# Mutating a nanobody against a sigma-70 domain, side chain by side chain

The target is an RNA polymerase sigma-70 region 2 domain-containing protein from Flavobacterium.

Target sequence: MYFFSENNEQFVKSFSGLSEILVKLKKGDASAYKILFDQYYDILCVYSVRYCDSYDMAQDIVQDIFVDFWNEKRYLKIEDSLGAYLHRAVRNNSVVEM

Starting nanobody, numbered sequentially and not by an antibody scheme: QVQLQESGGGLVQAGGSLRLSCVASGRNISDDLMVWFRQAPGKERKFVAAIDGSETLYAESVKGRFTISRDNAKNTVHLQMNSLKPEDTAVYYCHSWDDELGQWYWGKGTQVTVSS

In silico complex, binder last:
Amino acid sequence: MYFFSENNEQFVKSFSGLSEILVKLKKGDASAYKILFDQYYDILCVYSVRYCDSYDMAQDIVQDIFVDFWNEKRYLKIEDSLGAYLHRAVRNNSVVEM
Amino acid sequence: QVQLQESGGGLVQAGGSLRLSCVASGRNISDDLMVWFRQAPGKERKFVAAIDGSETLYAESVKGRFTISRDNAKNTVHLQMNSLKPEDTAVYYCHSWDDELGQWYWGKGTQVTVSS
């Protein structure tokens, strides 16, 4: 996603969109994985806390989701929405019985 | 169409206070997870604070200094920032997630500059 700030020229660009990232991941572009992590890790941690009530645990859960996502090439089987995939992965792994 | 608009940023001396507002349109945010992020120049965007119903969560670096709150009558989320430090200098962004549409919403951001 592209931002333009009326009051600050230094914020011309902010986010890569999830659909753009997914396309690049399916092409084997490892830099897209880094972009996904850098831009979305913290957000996914906040979503995980919604279910597990522990920010420390959320960080571990989300780190494991990213490692699995890359190692198992999960992006190859995503046909609809990377955002929906990531949200489901976070929810499913955050509500696992402790 | 959902839009988030931040306001309340500015220049303030260290030790000072600012109150940020994020007004939402196109969606009622009273039951949403609402999040503040910030991005310092040349740095990654970082979590600041979140509110989900009555529950709140804060980054360790701002805990005890910042307070997130919600005014549902005005469809607005606030970030009260006290005891500001130069390292709080950043563009502050409001964020929400729409589960129904699978979409991420970000505001334009508001600049906070804390001088020593």

All structures and mutation effects here come from computation, and none has been measured in an experiment.

## 1. Leucine 33 to proline

Mutating leucine 33 to proline, in the nanobody's CDR1 loop, lowers predicted affinity. Leu33 rests against Val46 and Tyr47 on a target helix, whereas the proline design cannot be placed reliably on the target. Proline has less reach and restricts the backbone, and either could be the cause. The starting design stays.

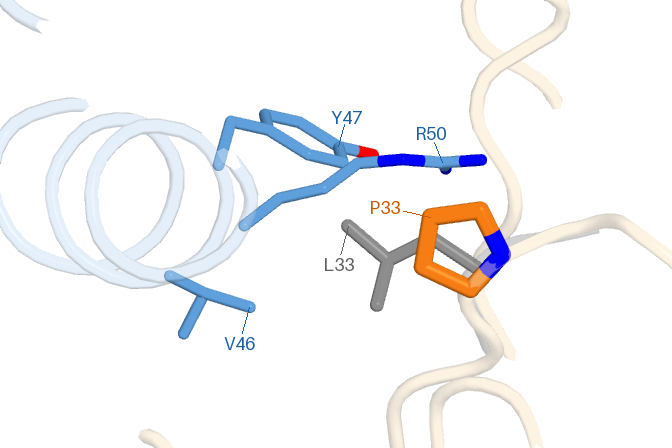
Leucine 33 to proline, with the old side chain in gray, the new one in orange and target residues Val46, Tyr47 and Arg50 in blue. The close-ups each come from a single predicted structure, whose polar contacts are dashed; the description keeps to bonds found in a majority of the models.

## 2. Tryptophan 104 to methionine

In CDR3, changing tryptophan 104 to methionine raises predicted affinity. The tryptophan lies against a hydrophobic patch formed by the target's Leu18, Tyr40, Ile43 and Leu44. Methionine keeps Leu18 and Tyr40, while the nanobody shifts and its Trp97 gains contact with target Leu86. A slimmer, more flexible side chain may let the surrounding interface settle better. This becomes the best design so far.

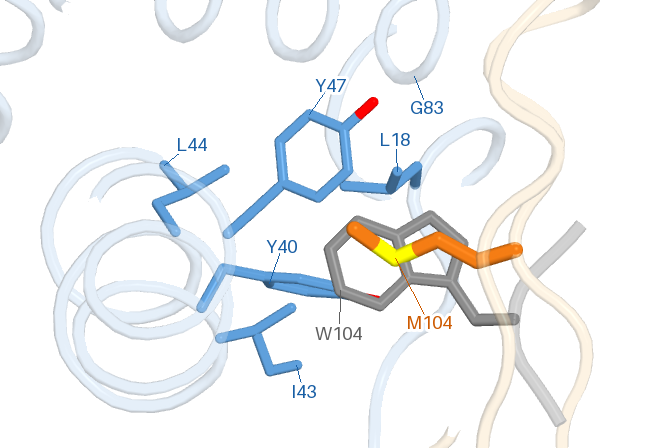
Tryptophan 104 to methionine, among target residues including Leu18, Tyr40, Ile43 and Leu44.

## 3. Glycine 102 to glutamate

Predicted affinity is much higher after mutating glycine 102 to glutamate, also in CDR3. The glycine only grazes the target's Gly83 and Ala84. Glutamate sits against Ala84 and forms a salt bridge with target Arg88, a pairing of opposite charges that probably accounts for much of the gain.

Other contacts change too. The nanobody's His95 gains a hydrogen bond to target Tyr47, and its Phe47 a backbone hydrogen bond to target Asp42, while its Trp97 leaves target Ile43. Glu102 is carried forward with Met104.

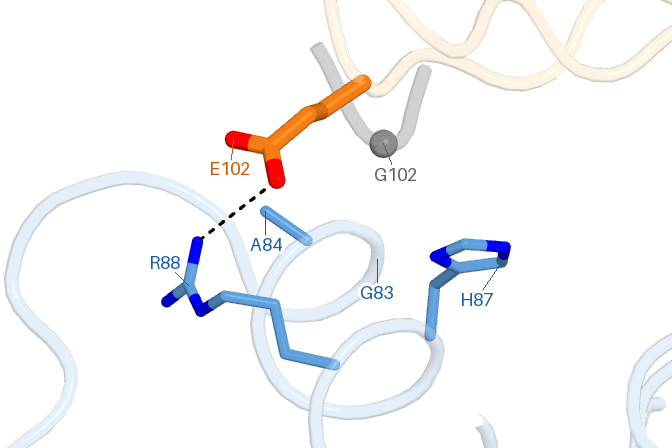
Glycine 102 to glutamate, beside the target's Gly83, Ala84, His87 and Arg88.

## 4. Aspartate 52 to leucine

This design changes aspartate 52 to leucine in CDR2, and its predicted affinity is much lower than that of the best design so far. Aspartate forms a salt bridge with the target's Arg50. Leucine instead leans on target Val46, Tyr47 and Arg50, with the nanobody in a different pose. Hydrophobic contact seems a poor substitute for the charge pair, and the leucine is dropped.

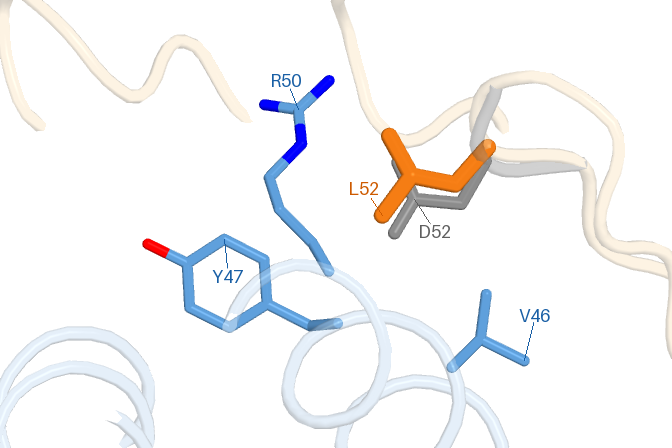
Aspartate 52 to leucine near target Val46, Tyr47 and Arg50, with the old nanobody overlaid on the new pose.

## 5. Methionine 104 to tyrosine

Switching methionine 104 to tyrosine gives far lower predicted affinity. In the best design so far, methionine touches the target's Leu18, Tyr40 and Tyr47. Tyrosine keeps the first two, adds target Ile43 and His87, and hydrogen bonds to that histidine.

Locally this looks attractive, but the nanobody shifts. Its framework residues Gln39 and Glu44 lose a hydrogen bond and a salt bridge, respectively, to target Lys13. The rigid ring may win its contacts at the expense of others farther away. Met104 stays.

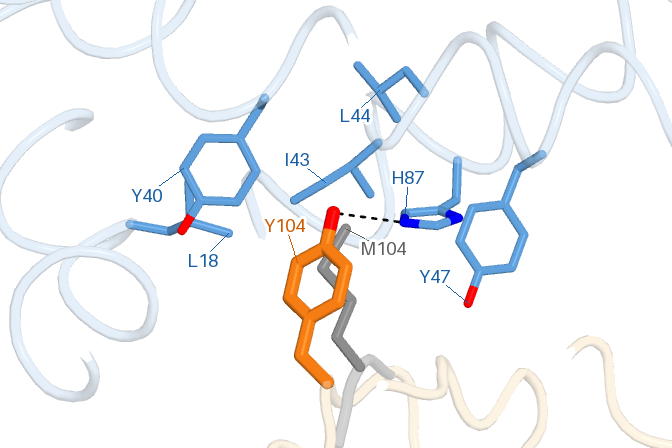
Methionine 104 to tyrosine, with target residues including Leu18, Tyr40, Ile43 and His87.

## 6. Aspartate 99 to alanine

Trimming aspartate 99 to alanine in CDR3 lowers predicted affinity sharply. Like the nanobody's Asp52, Asp99 forms a salt bridge with target Arg50. Alanine makes no lasting contact, and the nanobody moves, losing framework contacts with the target's Lys13 and Phe15. The salt bridge may therefore help hold the whole binder in position, and Asp99 is retained.

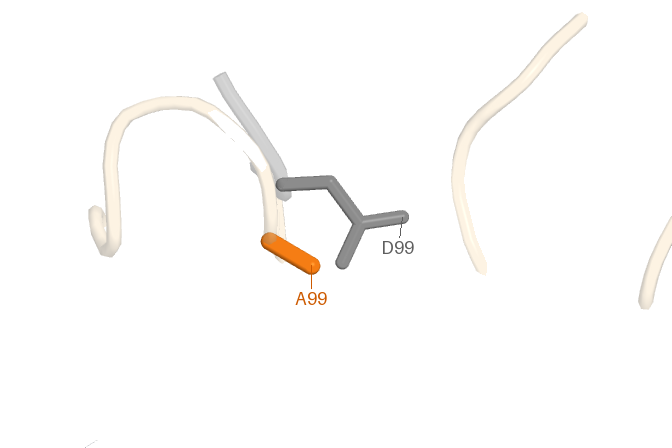
Aspartate 99 to alanine, with the old nanobody overlaid on the new pose and no target residue near enough to draw.

## 7. Aspartate 32 to glycine, aspartate 52 to glutamate, leucine 57 to arginine

Together, aspartate 32 to glycine in CDR1 and aspartate 52 to glutamate and leucine 57 to arginine in CDR2 give higher predicted affinity. Position 32 has no consistent contact with the target before or after. Glu52 preserves the salt bridge to target Arg50. Arg57 lies against target Val49, as leucine does, and its charged tip adds a salt bridge to target Asp53.

Elsewhere, the nanobody's Phe37 and His95 gain packing against target Val46 and Tyr47, respectively. This design alone cannot divide the credit among its mutations, and all three pass into the best design so far.

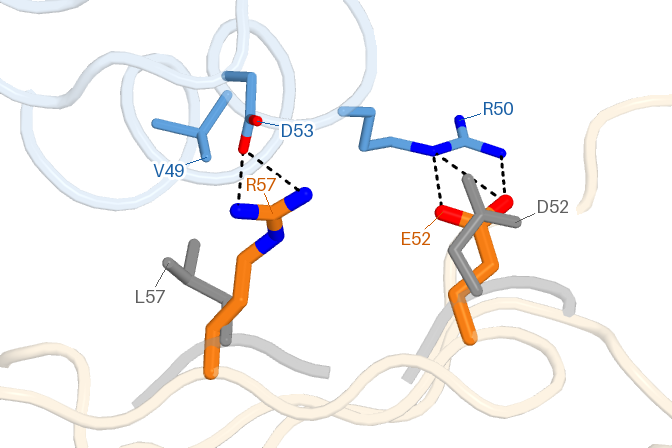
Leucine 57 to arginine and aspartate 52 to glutamate, with the target's Val49, Arg50 and Asp53.

## 8. Leucine 33 to alanine

Shortening leucine 33 to alanine leaves predicted affinity much lower. Leu33 now nestles against the target's Tyr47 and Arg50, and with alanine no dependable binding pose emerges. A lone methyl group is probably too short to fill that space. Proline also lacks leucine's reach, so one explanation could cover both results. Leucine is kept.

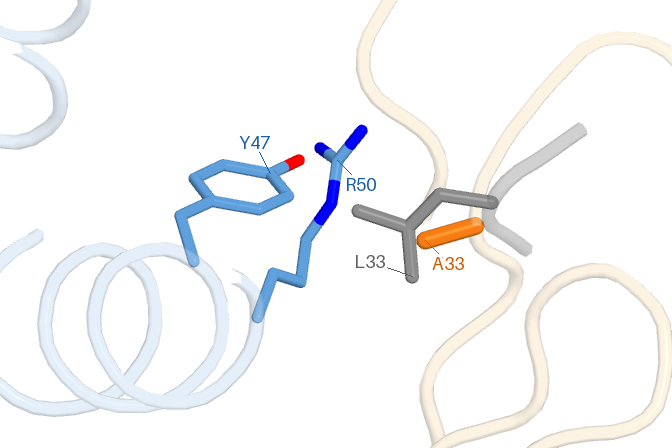
Leucine 33 to alanine, next to target Tyr47 and Arg50.

## 9. Leucine 33 to isoleucine, arginine 57 to tyrosine, aspartate 99 to valine

This design mutates leucine 33 to isoleucine, arginine 57 to tyrosine and aspartate 99 to valine, and predicted affinity is far lower. The nanobody adopts another pose, in which Ile33 touches target Val46 and Tyr47 but not Arg50. Tyr57 keeps target Val49 without the salt bridge to Asp53, and Val99 trades its bridge to target Arg50 for contact with Tyr47 and His87.

Losing these charge pairs is a plausible cause, in line with the alanine result at position 99, but the effects cannot be separated. None of the mutations is kept.

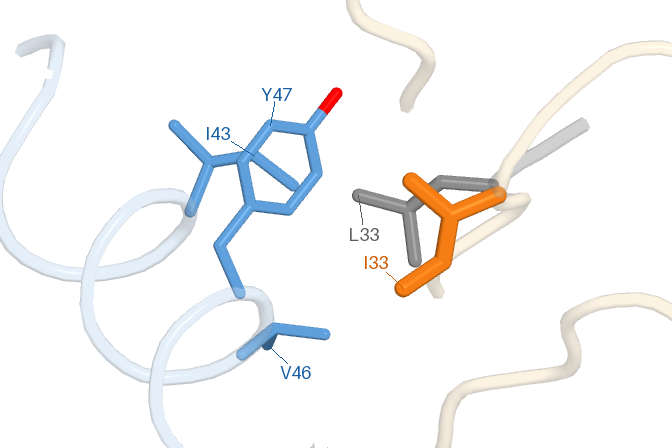
Leucine 33 to isoleucine near target Ile43, Val46 and Tyr47, with the old nanobody overlaid on the new pose.

## 10. Leucine 33 to isoleucine, arginine 57 to asparagine, glutamate 102 to methionine

Combining leucine 33 to isoleucine, arginine 57 to asparagine and glutamate 102 to methionine lowers predicted affinity greatly. The modelled complex is too uncertain to reveal new contacts. The mutations remove the charges that pair with target Asp53 and Arg88, and reshape the side chain beside target Tyr47. Any of these could matter, and the design is set aside.

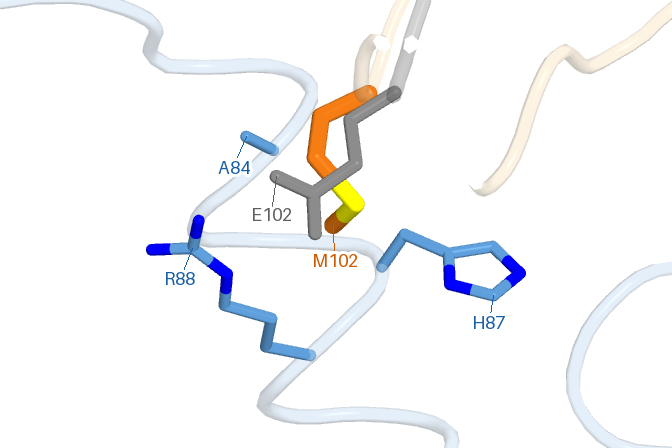
Glutamate 102 to methionine, superimposed on the earlier pose beside target Ala84, His87 and Arg88.

## 11. Valine 35 to alanine

Predicted affinity is essentially unchanged on mutating valine 35 to alanine in CDR1. Valine touches the target's Val46, while alanine has no persistent contact. That interaction appears to contribute little, perhaps because the nanobody's Phe37 and Phe47 also cover Val46. With nothing gained, the best design so far keeps its valine.

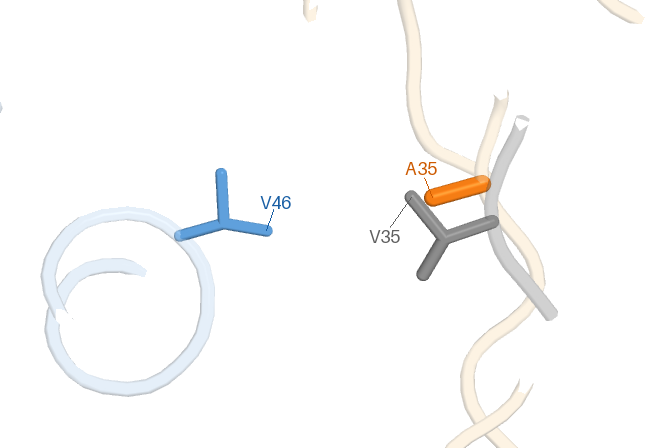
Valine 35 to alanine, beside the target's Val46.

## 12. Leucine 33 to proline, glutamate 52 to arginine, glutamate 102 to serine

With leucine 33 to proline, glutamate 52 to arginine and glutamate 102 to serine, predicted affinity is much lower. No trustworthy pose is found, so only the old contacts offer clues. Arg52 puts a positive charge where an acid pairs with target Arg50, Ser102 cannot form the salt bridge to target Arg88, and Pro33 is already unfavorable alone in the starting design. All may contribute, and all are discarded.

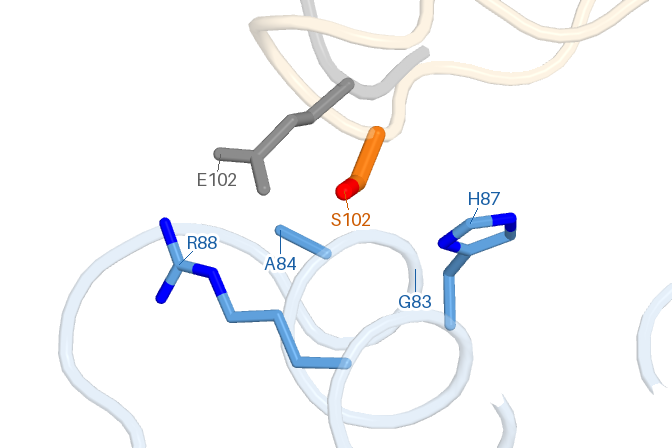
Glutamate 102 to serine, superimposed on the earlier pose with target Gly83, Ala84, His87 and Arg88.

## 13. Arginine 57 to leucine, tryptophan 97 to phenylalanine, aspartate 99 to asparagine

Mutating arginine 57 to leucine, tryptophan 97 to phenylalanine and aspartate 99 to asparagine yields far lower predicted affinity. In CDR3, Trp97 lies against the target's Tyr47, Gly83 and His87 and hydrogen bonds to the histidine. Phenylalanine's ring is smaller and has no hydrogen bond donor, and the other mutations remove the charges facing target Asp53 and Arg50. The new pose is unreliable and no single mutation can be blamed. The best design so far stands.

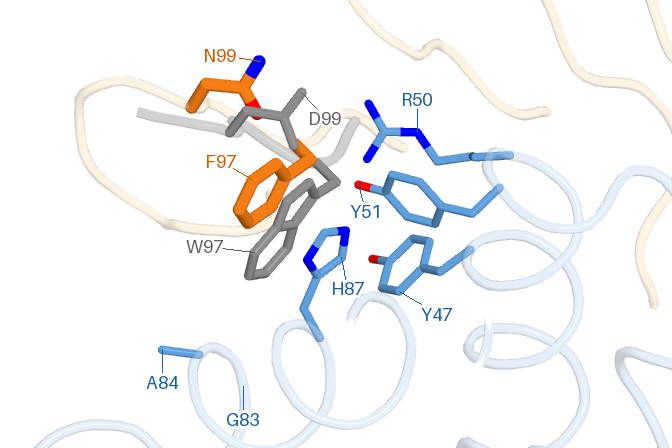
Tryptophan 97 to phenylalanine and aspartate 99 to asparagine, superimposed on the earlier pose near target Tyr47, Arg50, Gly83 and His87.

## 14. Glutamate 52 to aspartate

Returning glutamate 52 to aspartate makes predicted affinity much lower. Both acids form the salt bridge with target Arg50, but with aspartate the nanobody shifts. Its Val35 and Phe37 lose target Val46 and its Gln39 loses target Val12, although Arg57 and Trp97 pick up new contacts.

Aspartate is one carbon shorter and may pull the binder out of place to reach the arginine. Earlier designs accommodate it, so the preference may depend on the accompanying Gly32 and Arg57. Glu52 remains.

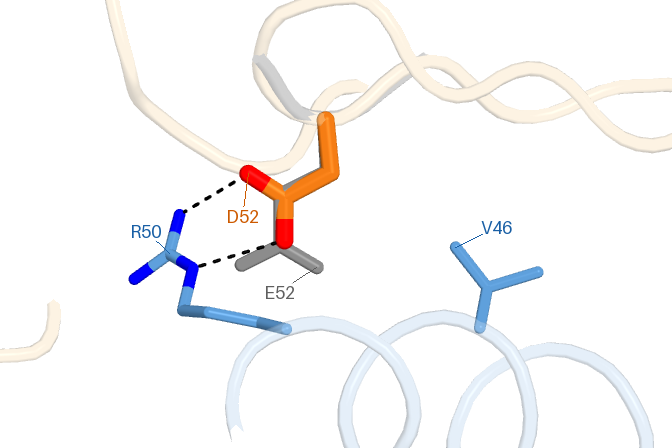
Glutamate 52 to aspartate near target Val46 and Arg50, with the old nanobody overlaid on the new pose.

## 15. Methionine 104 to phenylalanine

Changing methionine 104 to phenylalanine lowers predicted affinity steeply. Methionine fits against the target's Leu18, Tyr40 and Tyr47, while the phenylalanine design finds no convincing placement and is dropped. Tryptophan, tyrosine and phenylalanine all fare worse than methionine, which suggests that rigid rings suit this patch less well.

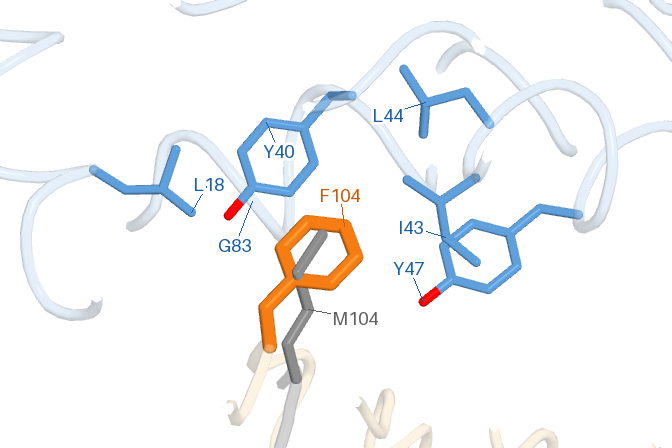
Methionine 104 to phenylalanine, among target residues including Leu18, Tyr40, Ile43 and Tyr47.

## 16. Aspartate 99 to glutamine

The mutation of aspartate 99 to glutamine brings much lower predicted affinity. Glutamine is polar but neutral, so it cannot reproduce the salt bridge with target Arg50, and the pose becomes uncertain. Alongside the alanine result, this points to a need for negative charge, though length could also matter. Asp99 stays.

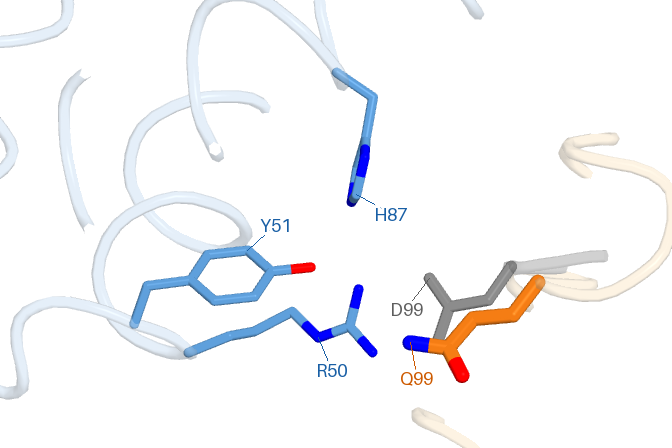
Aspartate 99 to glutamine, superimposed on the earlier pose with target Arg50, Tyr51 and His87.

## 17. Glutamate 102 to methionine

Made alone, the change from glutamate 102 to methionine leaves predicted affinity far lower. Glutamate contacts target Ala84 and pairs with Arg88, whereas the methionine design has no well-defined pose. The two side chains are of similar length, so charge is the likely difference. Glu102 is retained.

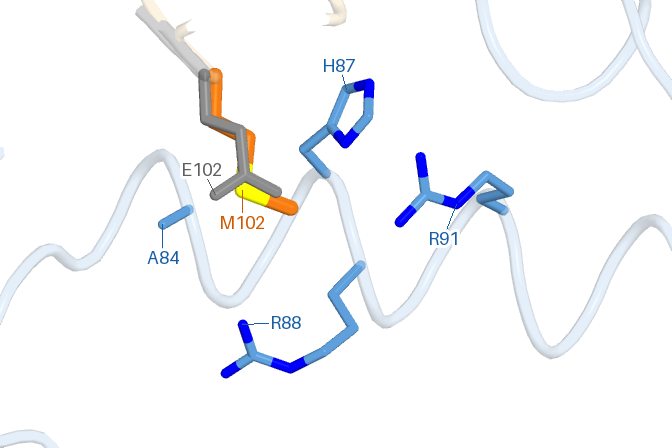
Glutamate 102 to methionine, with the target's Ala84, His87, Arg88 and Arg91.

## 18. Methionine 104 to leucine

Predicted affinity is much lower after mutating methionine 104 to leucine. The complex is too uncertain to show what becomes of the contacts with target Leu18, Tyr40 and Tyr47. Leucine is hydrophobic and about the same size, so those properties alone seem insufficient. Methionine's unbranched, flexible chain may be what sets it apart from both leucine and the rings, and it is kept.

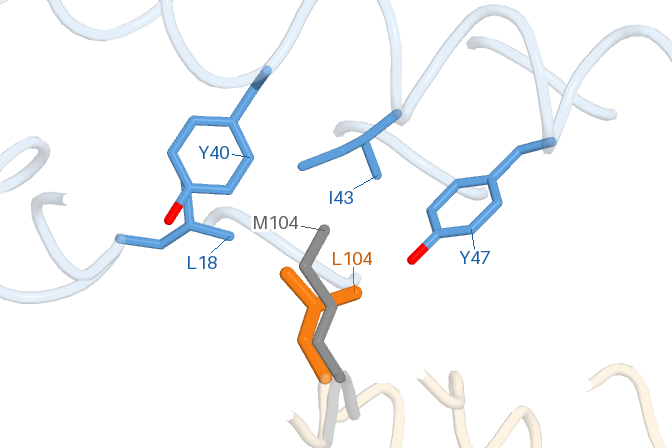
Methionine 104 to leucine, superimposed on the earlier pose with target Leu18, Tyr40, Ile43 and Tyr47.

## What this target wants from a binder

The best design overall is design 7, with a confidently modelled interface and much higher predicted affinity than the start. It carries aspartate 32 to glycine, aspartate 52 to glutamate, leucine 57 to arginine, glycine 102 to glutamate and tryptophan 104 to methionine.

Final sequence: QVQLQESGGGLVQAGGSLRLSCVASGRNISDGLMVWFRQAPGKERKFVAAIEGSETRYAESVKGRFTISRDNAKNTVHLQMNSLKPEDTAVYYCHSWDDELEQMYWGKGTQVTVSS

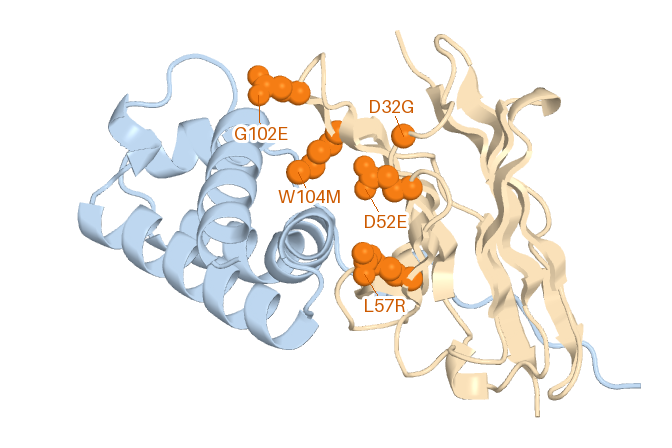
The whole final complex, with the target in pale blue, the nanobody in pale orange and side chains that differ from the start as orange spheres.

The predictions favor acids facing the target's arginines: Glu52 and Asp99 for Arg50, and Glu102 for Arg88. Single mutations support each of these. The nanobody's Arg57, paired with target Asp53, and its Trp97, against target Tyr47 and His87, also look useful, though both are changed only in combinations.

For packing around target Tyr47, the predictions favor leucine at binder position 33 and a flexible methionine at 104, while position 35 accepts alanine as well as valine. The modelled interface also relies on framework residues that are never mutated. Phe37, Phe47 and Trp106 cover the target's Ile43 and Val46, and Gln39 and Glu44 hold its Lys13.

They disfavor neutral side chains at binder positions 52, 99 and 102, proline or alanine at 33, and rings or leucine at 104. Even conservative swaps call for care, since shortening Glu52 by one carbon preserves its salt bridge yet leaves predicted affinity much lower.